Side-chain swaps in a nanobody designed against replication factor A protein 3

The target is replication factor A protein 3 from Lipomycetaceae, possibly a single domain of it: MNADGICPRVNAQYLKPYTESVVRLIGRVTQVNGDTAILDAAGSVTVHSTRDLVFTEGQIFEITGRVNADLSVKALDGINHGSDGNMDNVNKMVELVQRHKAFYYNI

The starting binder is a nanobody of 117 residues: QVQLAESGGGLVQPGGSLRLSCSASGGSSRLLEMGWYRQAPGKQRELVASIEAGGNPPTNYADSVKGRFTISRDNVEKRVYLEMNNLKPEDTAVYYCNAVGRFFDYWGQGTQVTVSS

In silico complex, binder last:
């Protein structure tokens, strides 16, 4: 029950089951508003930045963060992957992992 | 691989106080956040309090414990504490320490807190 685990990969369509949990989210920044960004990850996800994380429109970010009750994500860490990426492939990978989460996350 | 060790749970009367402690050992990865969750019988696990790394770190509390519980963190020794005051029967639960790495979410084995007349 209380086993350590890999933080699950999610996108906008798979946030609700993980409220109050830590997840990994990859998305392309579509809008930056101060400490908040909107990422496109098979839908829009509002992400609240940390002090060390600066979002840039058009860039793909990989976020480790906690899912809030309103389905926004509080970023705890982030990696900027640049602008060259295929979000369609990322979203297909998330779909595969989420449909088979018992295998990938040993649950 | 990080291991979490909890202590400080027990039986206490309503209005009493307890201090939970959790230490993290092992592993080389930076811990982004540490915190406490609780699970009462028949309920889902819920956040109690969390604290991020760094100086003057951000904290988060469940509404039900604000003003009564205080979380603190010793970054040097990788410890987190939960000071629980004015305890109520509804605080009865197993309390779990949690630590977040970049790729892994770590959990303690839990410590029972029972608040009973």
């Amino acid at each position: 029950m209380n086993a350590d685990g890999i933080c699950p990969r999610v996108n906008a369509q798979y946030l609700k089951p993980y409220t109050e949990s830590v997840v990994r989210l990859i998305g392309r920044v579509t809008q930056v508003n101060g400490d908040t960004a909107i990422l496109d990850a098979a839908g829009s996800v509002t992400v609240h930045s940390t002090r060390d994380l600066v979002f840039t429109e058009g860039q793909i970010f990989e976020i480790t963060g906690r899912v809030n009750a309103d389905l926004s994500v509080k970023a705890l860490d982030g990696i900027n992957h640049g602008s060259d990426g295929n979000m369609d492939n990322v979203n297909k990978m998330v779909e595969l992992v989420q449909r088979h989460k018992a295998f990938y996350y040993n649950i | 691989q990080v291991q979490l060790a909890e202590s400080g749970g027990g039986l206490v009367q309503p209005g009493g106080s307890l201090r939970l402690s959790c230490s993290a050992s092992g592993g080389s990865s930076r811990l982004l956040e540490m915190g406490w969750y609780r699970q009462a019988p028949g309920k889902q696990r819920e956040l109690v309090a969390s604290i991020e790394a760094g100086g003057n770190p951000p904290t988060n509390y469940a509404d039900s414990v604000k003003g009564r519980f205080t979380i603190s963190r010793d970054n040097v020794e990788k410890r987190v504490y939960l000071e629980m005051n004015n305890l109520k029967p509804e605080d009865t639960a197993v309390y779990y320490c949690n630590a977040v790495g970049r790729f892994f979410d770590y959990w303690g084995q839990g410590t029972q807190v029972t608040v009973s007349s």

The site spans target strands bearing Val22, Arg24, Thr64, Arg66, Lys74, Leu76, Asp77 and Ile79, together with the N-terminal stretch from Met1 to Cys7 and a loop at Thr50 and Arg51. Numbering runs sequentially along each chain, without an antibody scheme. Every structure and outcome here comes from computation, and no affinity has been measured. Swaps are always in the binder, and each trial is compared with the current lead, initially the starting design.

Trial 1. Q: Binder Glu52 in CDR2 forms a salt bridge with target Lys74 and lies against Leu76. In CDR3, Phe104 rests on target Gly5 and Ile6, and Asp105 bonds backbone to backbone with Gly5. What do Glu52Leu, Phe104Gly and Asp105Glu do together?
A: They bring a predicted gain, and this design becomes the current lead. Leu52 and Gly104 only graze the target. Glu105 keeps the backbone bond, meets target Val22 and forms a salt bridge with Arg66, which loses its hydrogen bond to binder Tyr37. Glutamate's extra reach may help, but no swap can be credited alone.

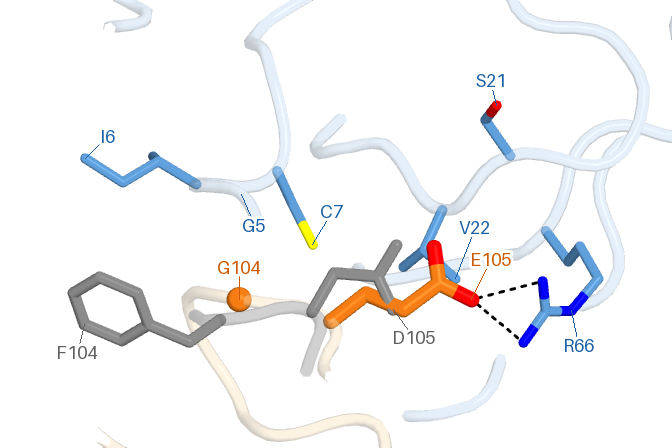
Asp105Glu and Phe104Gly near target Gly5, Ile6, Val22 and Arg66, with old side chains gray, new ones orange and target residues blue. Only one of the repeated predictions is pictured each time, with dashes for its possible hydrogen bonds; the description keeps to bonds found in a majority of the models.

Trial 2. Q: Binder Glu33 in CDR1 now pairs with target Arg66 and Lys74 and leans on Leu76. How does Glu33Asp fare?
A: The predicted loss is large, and no reliable binding pose emerges. Aspartate keeps the charge but is one carbon shorter, so it probably cannot reach these basic partners as well.

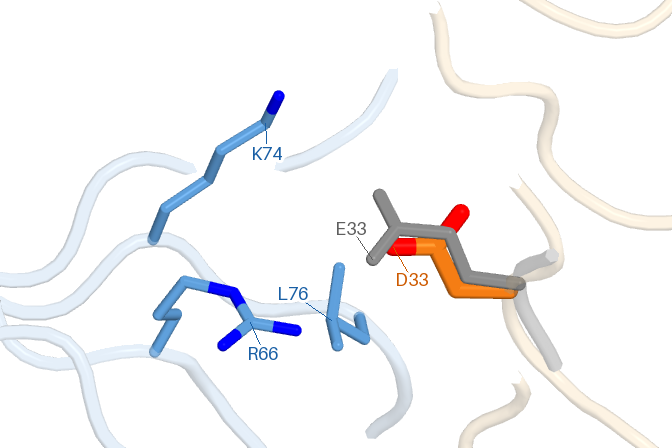
Glu33Asp with target Arg66, Lys74 and Leu76.

Trial 3. Q: Binder Tyr106 in CDR3 lies against target Asp4. What comes of Tyr106Phe?
A: The prediction is about level, and the current lead stays. Phe106 holds the same contact, and framework residues add contacts with target Met1, Asn2 and Arg66. The hydroxyl appears dispensable.

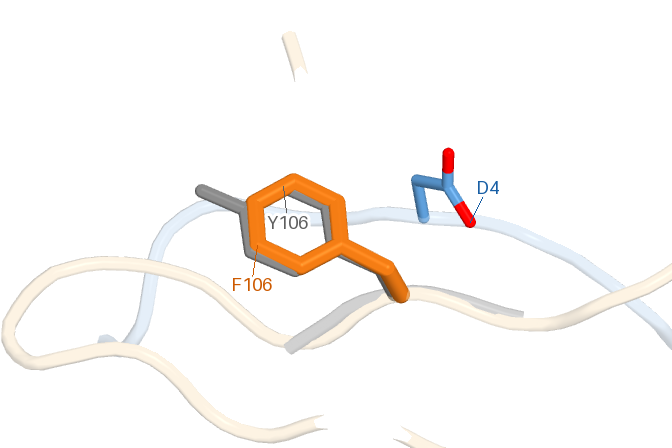
Tyr106Phe beside target Asp4.

Trial 4. Q: Binder Leu32 in CDR1 sits against target Thr64, Leu76 and Asp77. In CDR3, Asn98 hydrogen-bonds to target Arg66 and Gly101 brushes Thr64. What follows from Leu32Phe, Asn98Gln and Gly101Tyr?
A: A large predicted loss follows, with no trustworthy pose. All three side chains grow, so crowding is plausible, though its source cannot be singled out.

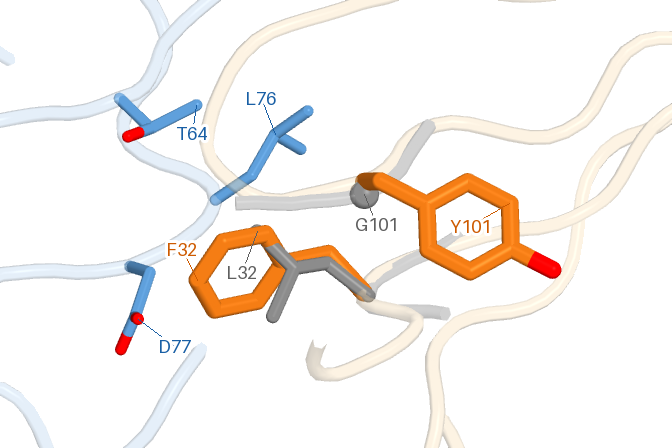
Leu32Phe and Gly101Tyr laid onto the earlier design's pose, with target Thr64, Leu76 and Asp77.

Trial 5. Q: Binder Val100 in CDR3 touches target Val22 and Leu76. What is the effect of Val100Ala?
A: It is a predicted gain, and Ala100 joins the current lead. Alanine keeps Val22 and gives up Leu76. The contacts do not explain the benefit, though a smaller side chain may let its neighbours settle more easily.

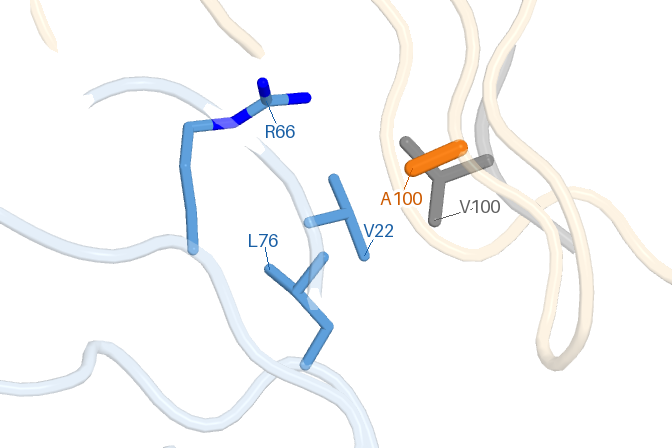
Val100Ala with target Val22, Arg66 and Leu76.

Trial 6. Q: Binder Leu32 still meets target Thr64, Leu76 and Asp77. In CDR3, Arg102 pairs with target Asp77, rests on Ile79 and bonds through its backbone to Thr64, while Phe103 lies on Arg24 and shares a backbone bond with Cys7. How do Leu32Ile, Arg102Tyr and Phe103Ser fare?
A: The complex can no longer be modelled with confidence, a large predicted loss. Tyrosine cannot replace the salt bridge to Asp77, which is one possible cause among three simultaneous changes.

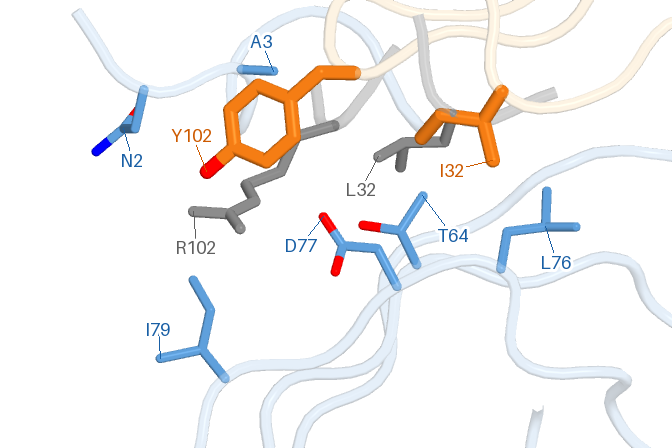
Arg102Tyr and Leu32Ile with target Thr64, Leu76, Asp77 and Ile79.

Trial 7. Q: With binder Leu32 against target Thr64, Leu76 and Asp77, and Phe103 against Cys7 and Arg24, what do Leu32Tyr and Phe103Val do?
A: They cause a large predicted loss and leave the pose uncertain. A ring may be too bulky for leucine's place, or the branched valine may disturb the CDR3 backbone.

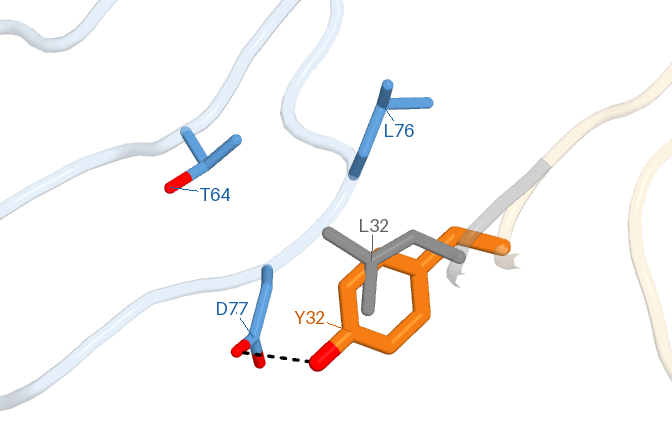
Leu32Tyr with target Thr64, Leu76 and Asp77.

Trial 8. Q: Binder Ala53 in CDR2 has no consistent contact with the target. What does Ala53Asn bring?
A: No real change is predicted, so alanine stays. Asn53 only skims target Arg51, suggesting that this position is peripheral.

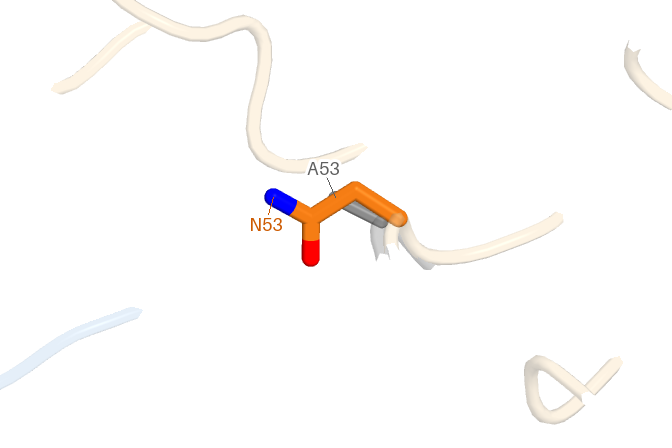
Ala53Asn, with no target residue near enough to draw.

Trial 9. Q: Binder Asn98 hydrogen-bonds to target Arg66. What happens with Asn98Asp?
A: The result is a predicted loss, and the swap is dropped. Asp98 does form a salt bridge with Arg66, and binder Arg45 picks up target Asn2. However, binder Glu33 and Glu105 already engage Arg66, so another carboxylate may cost more in repulsion and lost hydration than it returns.

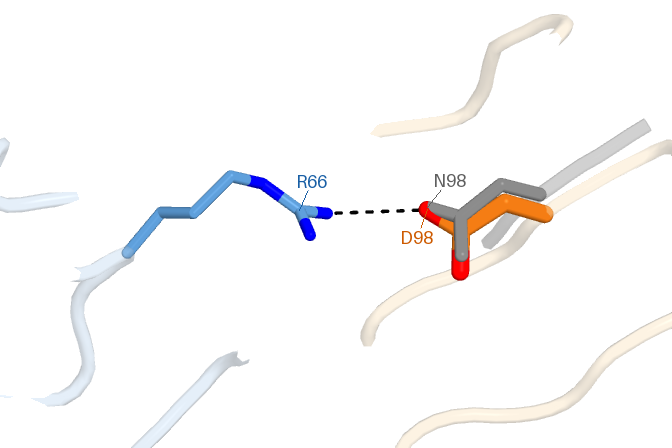
Asn98Asp beside target Arg66.

Trial 10. Q: Binder Phe103 rests on target Arg24 and bonds backbone to backbone with Cys7. How does Phe103Arg turn out?
A: A predicted gain puts Arg103 into the current lead. It only brushes target Gly5, Ile6 and Cys7, but the backbone of binder Arg102 now bonds to Arg24, and Tyr106 reaches Gly5. Binder Leu32, Leu52 and Pro58 slip off target Thr64, Thr50 and Arg51, respectively. The benefit may come from CDR3 reseating itself more than from the arginine's own contacts.

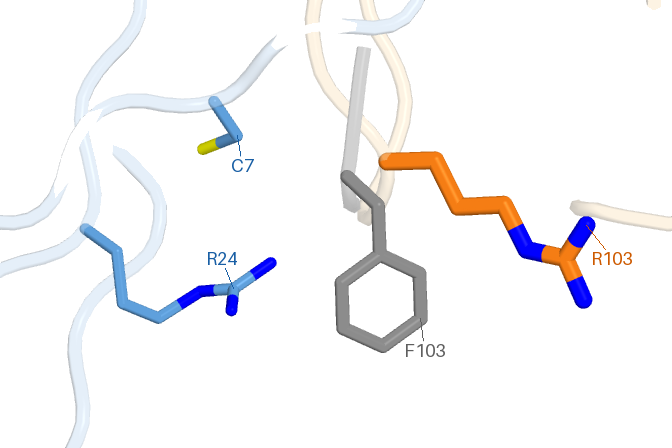
Phe103Arg with target Cys7 and Arg24.

Trial 11. Q: Binder Tyr106 now covers target Asp4 and Gly5. Where does Tyr106Arg lead?
A: It leads to a large predicted loss. Arg106 touches Asp4 without forming a salt bridge and lets go of Gly5. Contacts added elsewhere, with target Asn2, Thr50 and Arg51, do not compensate. A flat ring probably suits this stretch better than a flexible, charged chain.

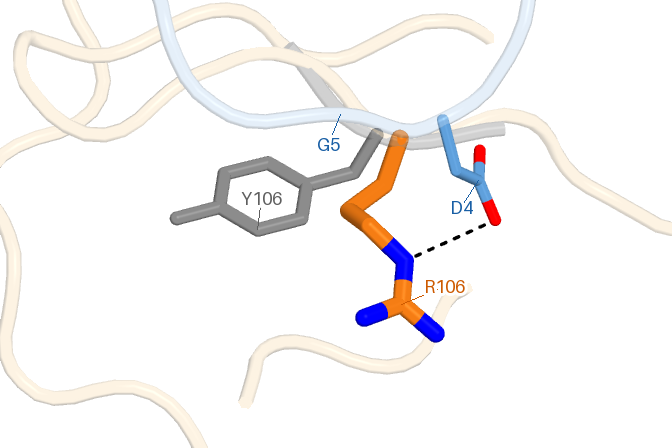
Tyr106Arg with target Asp4 and Gly5.

Trial 12. Q: Binder Glu33 still bridges target Arg66 and Lys74 and touches Leu76. What does Glu33Gly do?
A: No dependable pose is found, and the predicted loss is large. Glycine offers neither charge nor a surface for Leu76, which fits the idea that an acid must reach into this basic patch.

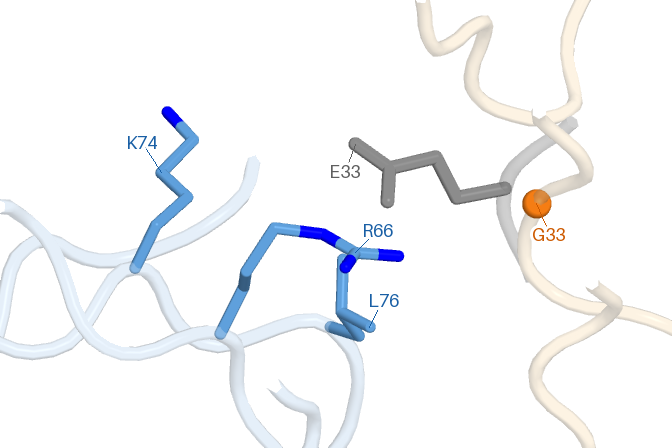
Glu33Gly with target Arg66, Lys74 and Leu76.

Trial 13. Q: Now that binder Tyr106 lies on both target Asp4 and Gly5, how does Tyr106Phe compare?
A: The prediction again holds steady, and tyrosine stays. Phe106 preserves both contacts. Set beside the arginine result, this points to the ring as the useful part.

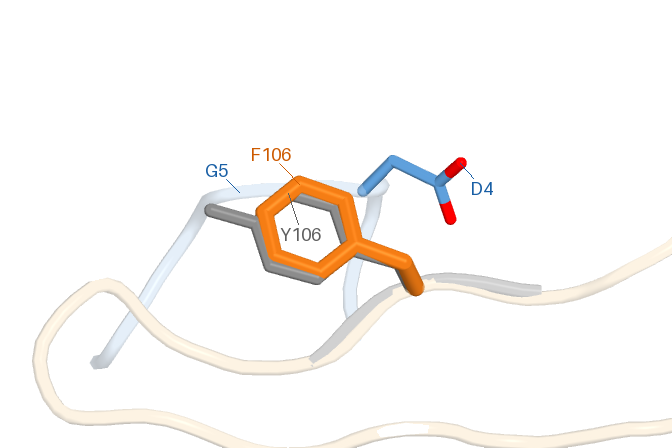
Tyr106Phe with target Asp4 and Gly5.

Trial 14. Q: Binder Leu32 touches target Leu76 and Asp77, and Asn98 bonds to Arg66. Binder Glu105 pairs with Arg66, rests on Val22 and shares a backbone bond with Gly5. What comes of Leu32Lys, Asn98Gln and Glu105Leu?
A: Together they give a large predicted loss, with no credible pose. Two swaps alter partners of Arg66, and the third puts a charge beside hydrophobic Leu76. Any of them could be responsible.

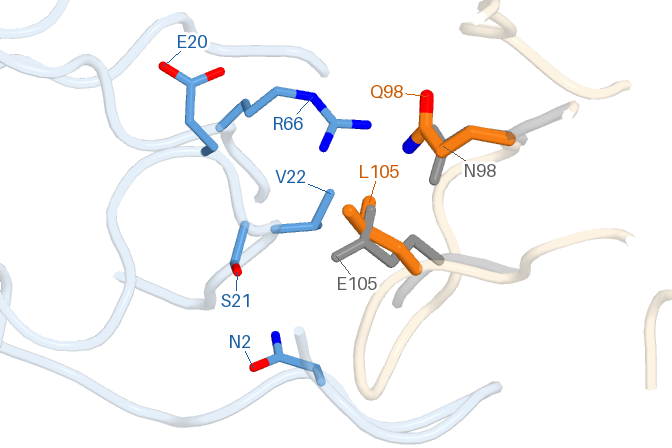
Glu105Leu and Asn98Gln laid onto the earlier design's pose, with target Glu20, Ser21, Val22 and Arg66.

Trial 15. Q: Binder Glu33 remains in contact with target Arg66, Lys74 and Leu76. What about Glu33Gln?
A: This too is a large predicted loss, without a well-defined pose. Glutamine has the length but lacks the charge, while aspartate has the charge but lacks the length. The position appears to need both.

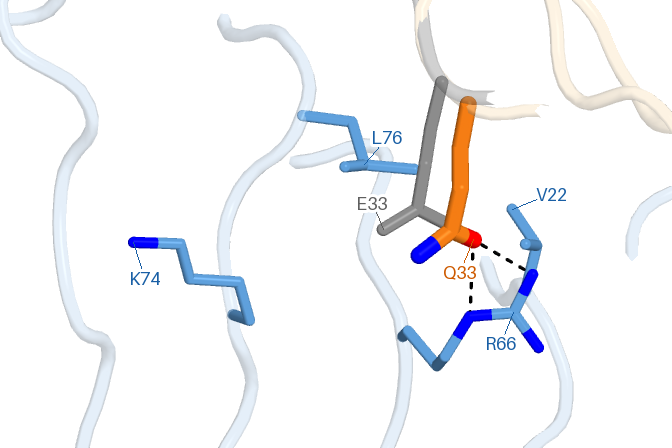
Glu33Gln with target Val22, Arg66, Lys74 and Leu76.

Trial 16. Q: The backbone of binder Gly55 in CDR2 bonds to target Arg51, and Gly101 grazes Val22 and Thr64. How do Gly55Arg and Gly101Thr fare?
A: The pair earns a predicted gain and enters the current lead. Both new residues keep the old contacts, and binder Leu52 returns to target Thr50. Replacing glycines may steady the loops, but the contacts explain little, and neither swap is tested alone.

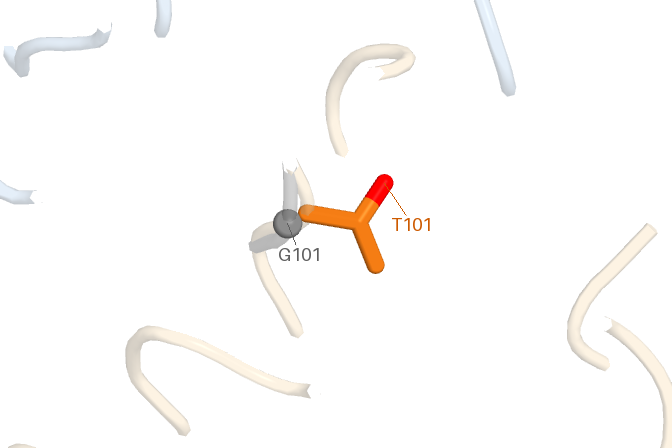
Gly101Thr, with no target residue near enough to draw.

Trial 17. Q: Binder Pro57 in CDR2 lightly touches target Arg51. What is the result of Pro57Ser?
A: Neither a gain nor a loss is predicted, and proline stays. Ser57 touches just as lightly, while binder Asn56 loses its backbone bond to Arg51. This edge of the interface seems forgiving.

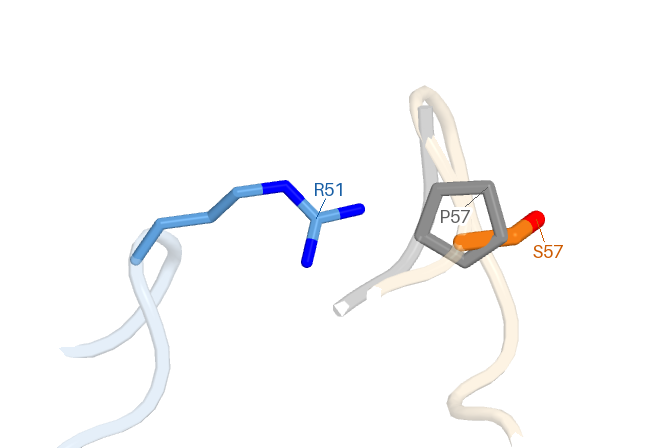
Pro57Ser beside target Arg51.

Trial 18. Q: Binder Gly54 in CDR2 skims target Arg51. What does Gly54Gln do?
A: The prediction is essentially unchanged, so the current lead stands. Gln54 adds a hydrogen bond to target Thr50, but such a bond may merely replace one with water.

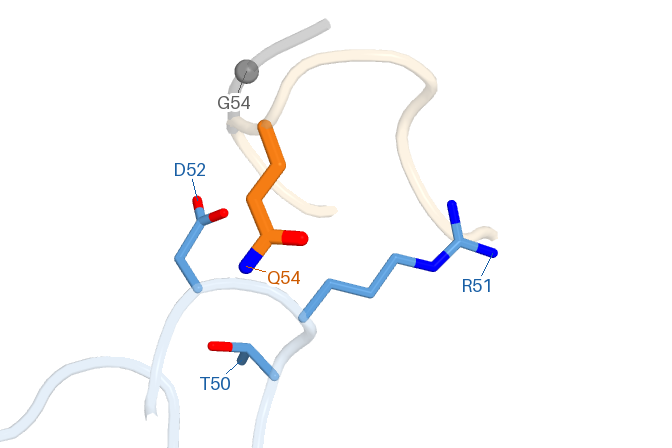
Gly54Gln with target Thr50, Arg51 and Asp52.

Trial 19. Q: Binder Arg102 pairs with target Asp77, rests on Ile79 and bonds through its backbone to Arg24. Binder Arg103 now shares a backbone bond with target Ile6. What follows from Arg102Leu and Arg103His?
A: The predicted loss is large. Both backbone bonds survive, but Leu102 merely touches Asp77, leaves Ile79, and cannot form the salt bridge. Binder Glu105 also loses a hydrogen bond to the backbone of target Val22. The missing charge pair is a likely cause, though His103 may contribute.

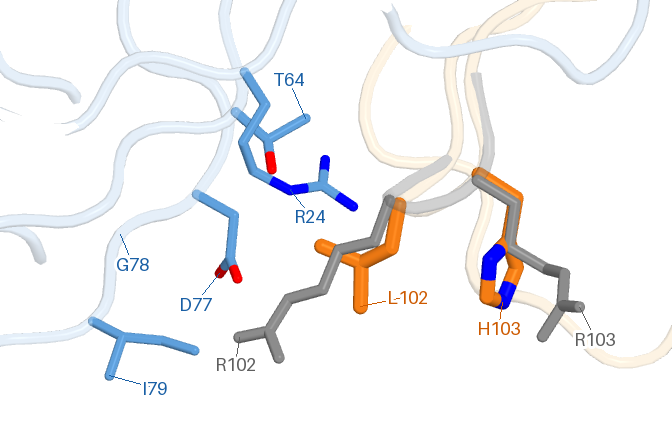
Arg102Leu and Arg103His with target Arg24, Thr64, Asp77 and Ile79.

The best design overall comes from trial 16 and carries Glu52Leu, Gly55Arg, Val100Ala, Gly101Thr, Phe103Arg, Phe104Gly and Asp105Glu. It shows a large predicted gain over the start, and its interface is modelled with confidence.

Its sequence is: QVQLAESGGGLVQPGGSLRLSCSASGGSSRLLEMGWYRQAPGKQRELVASILAGRNPPTNYADSVKGRFTISRDNVEKRVYLEMNNLKPEDTAVYYCNAATRRGEYWGQGTQVTVSS

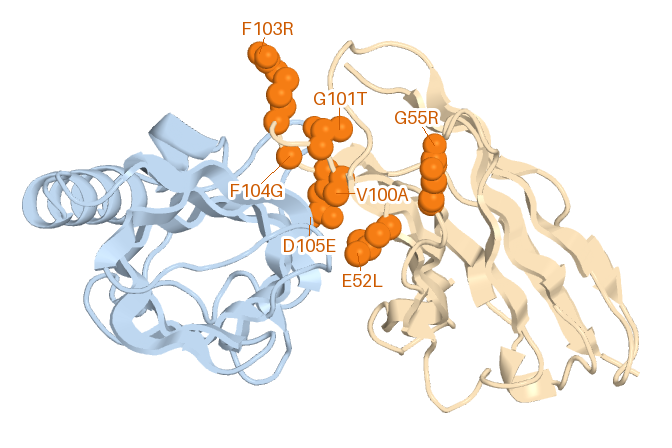
The whole final complex, with the target pale blue, the binder pale orange and side chains that differ from the start as orange spheres.

What does this target want from a binder? The predictions most clearly favor glutamate at binder position 33, long enough and suitably charged to engage target Arg66 and Lys74. Around Arg66 they also favor a neutral Asn98 and, on evidence from combined swaps, Glu105. Along the target's N-terminal stretch, they favor an aromatic ring at binder position 106 and arginine over phenylalanine at 103, with the CDR3 backbone bonding to target Gly5 and Ile6. Facing target Val22, alanine is preferred to valine at binder position 100.

Binder Leu32 against target Leu76, and Arg102 against Asp77 and Ile79, look worth keeping, although both are only ever changed alongside other residues. Binder positions 53, 54 and 57 tolerate the swaps tried without benefit. The predictions argue against shortening or neutralizing Glu33, adding an acid at 98 and putting arginine at 106, even where the charges look complementary.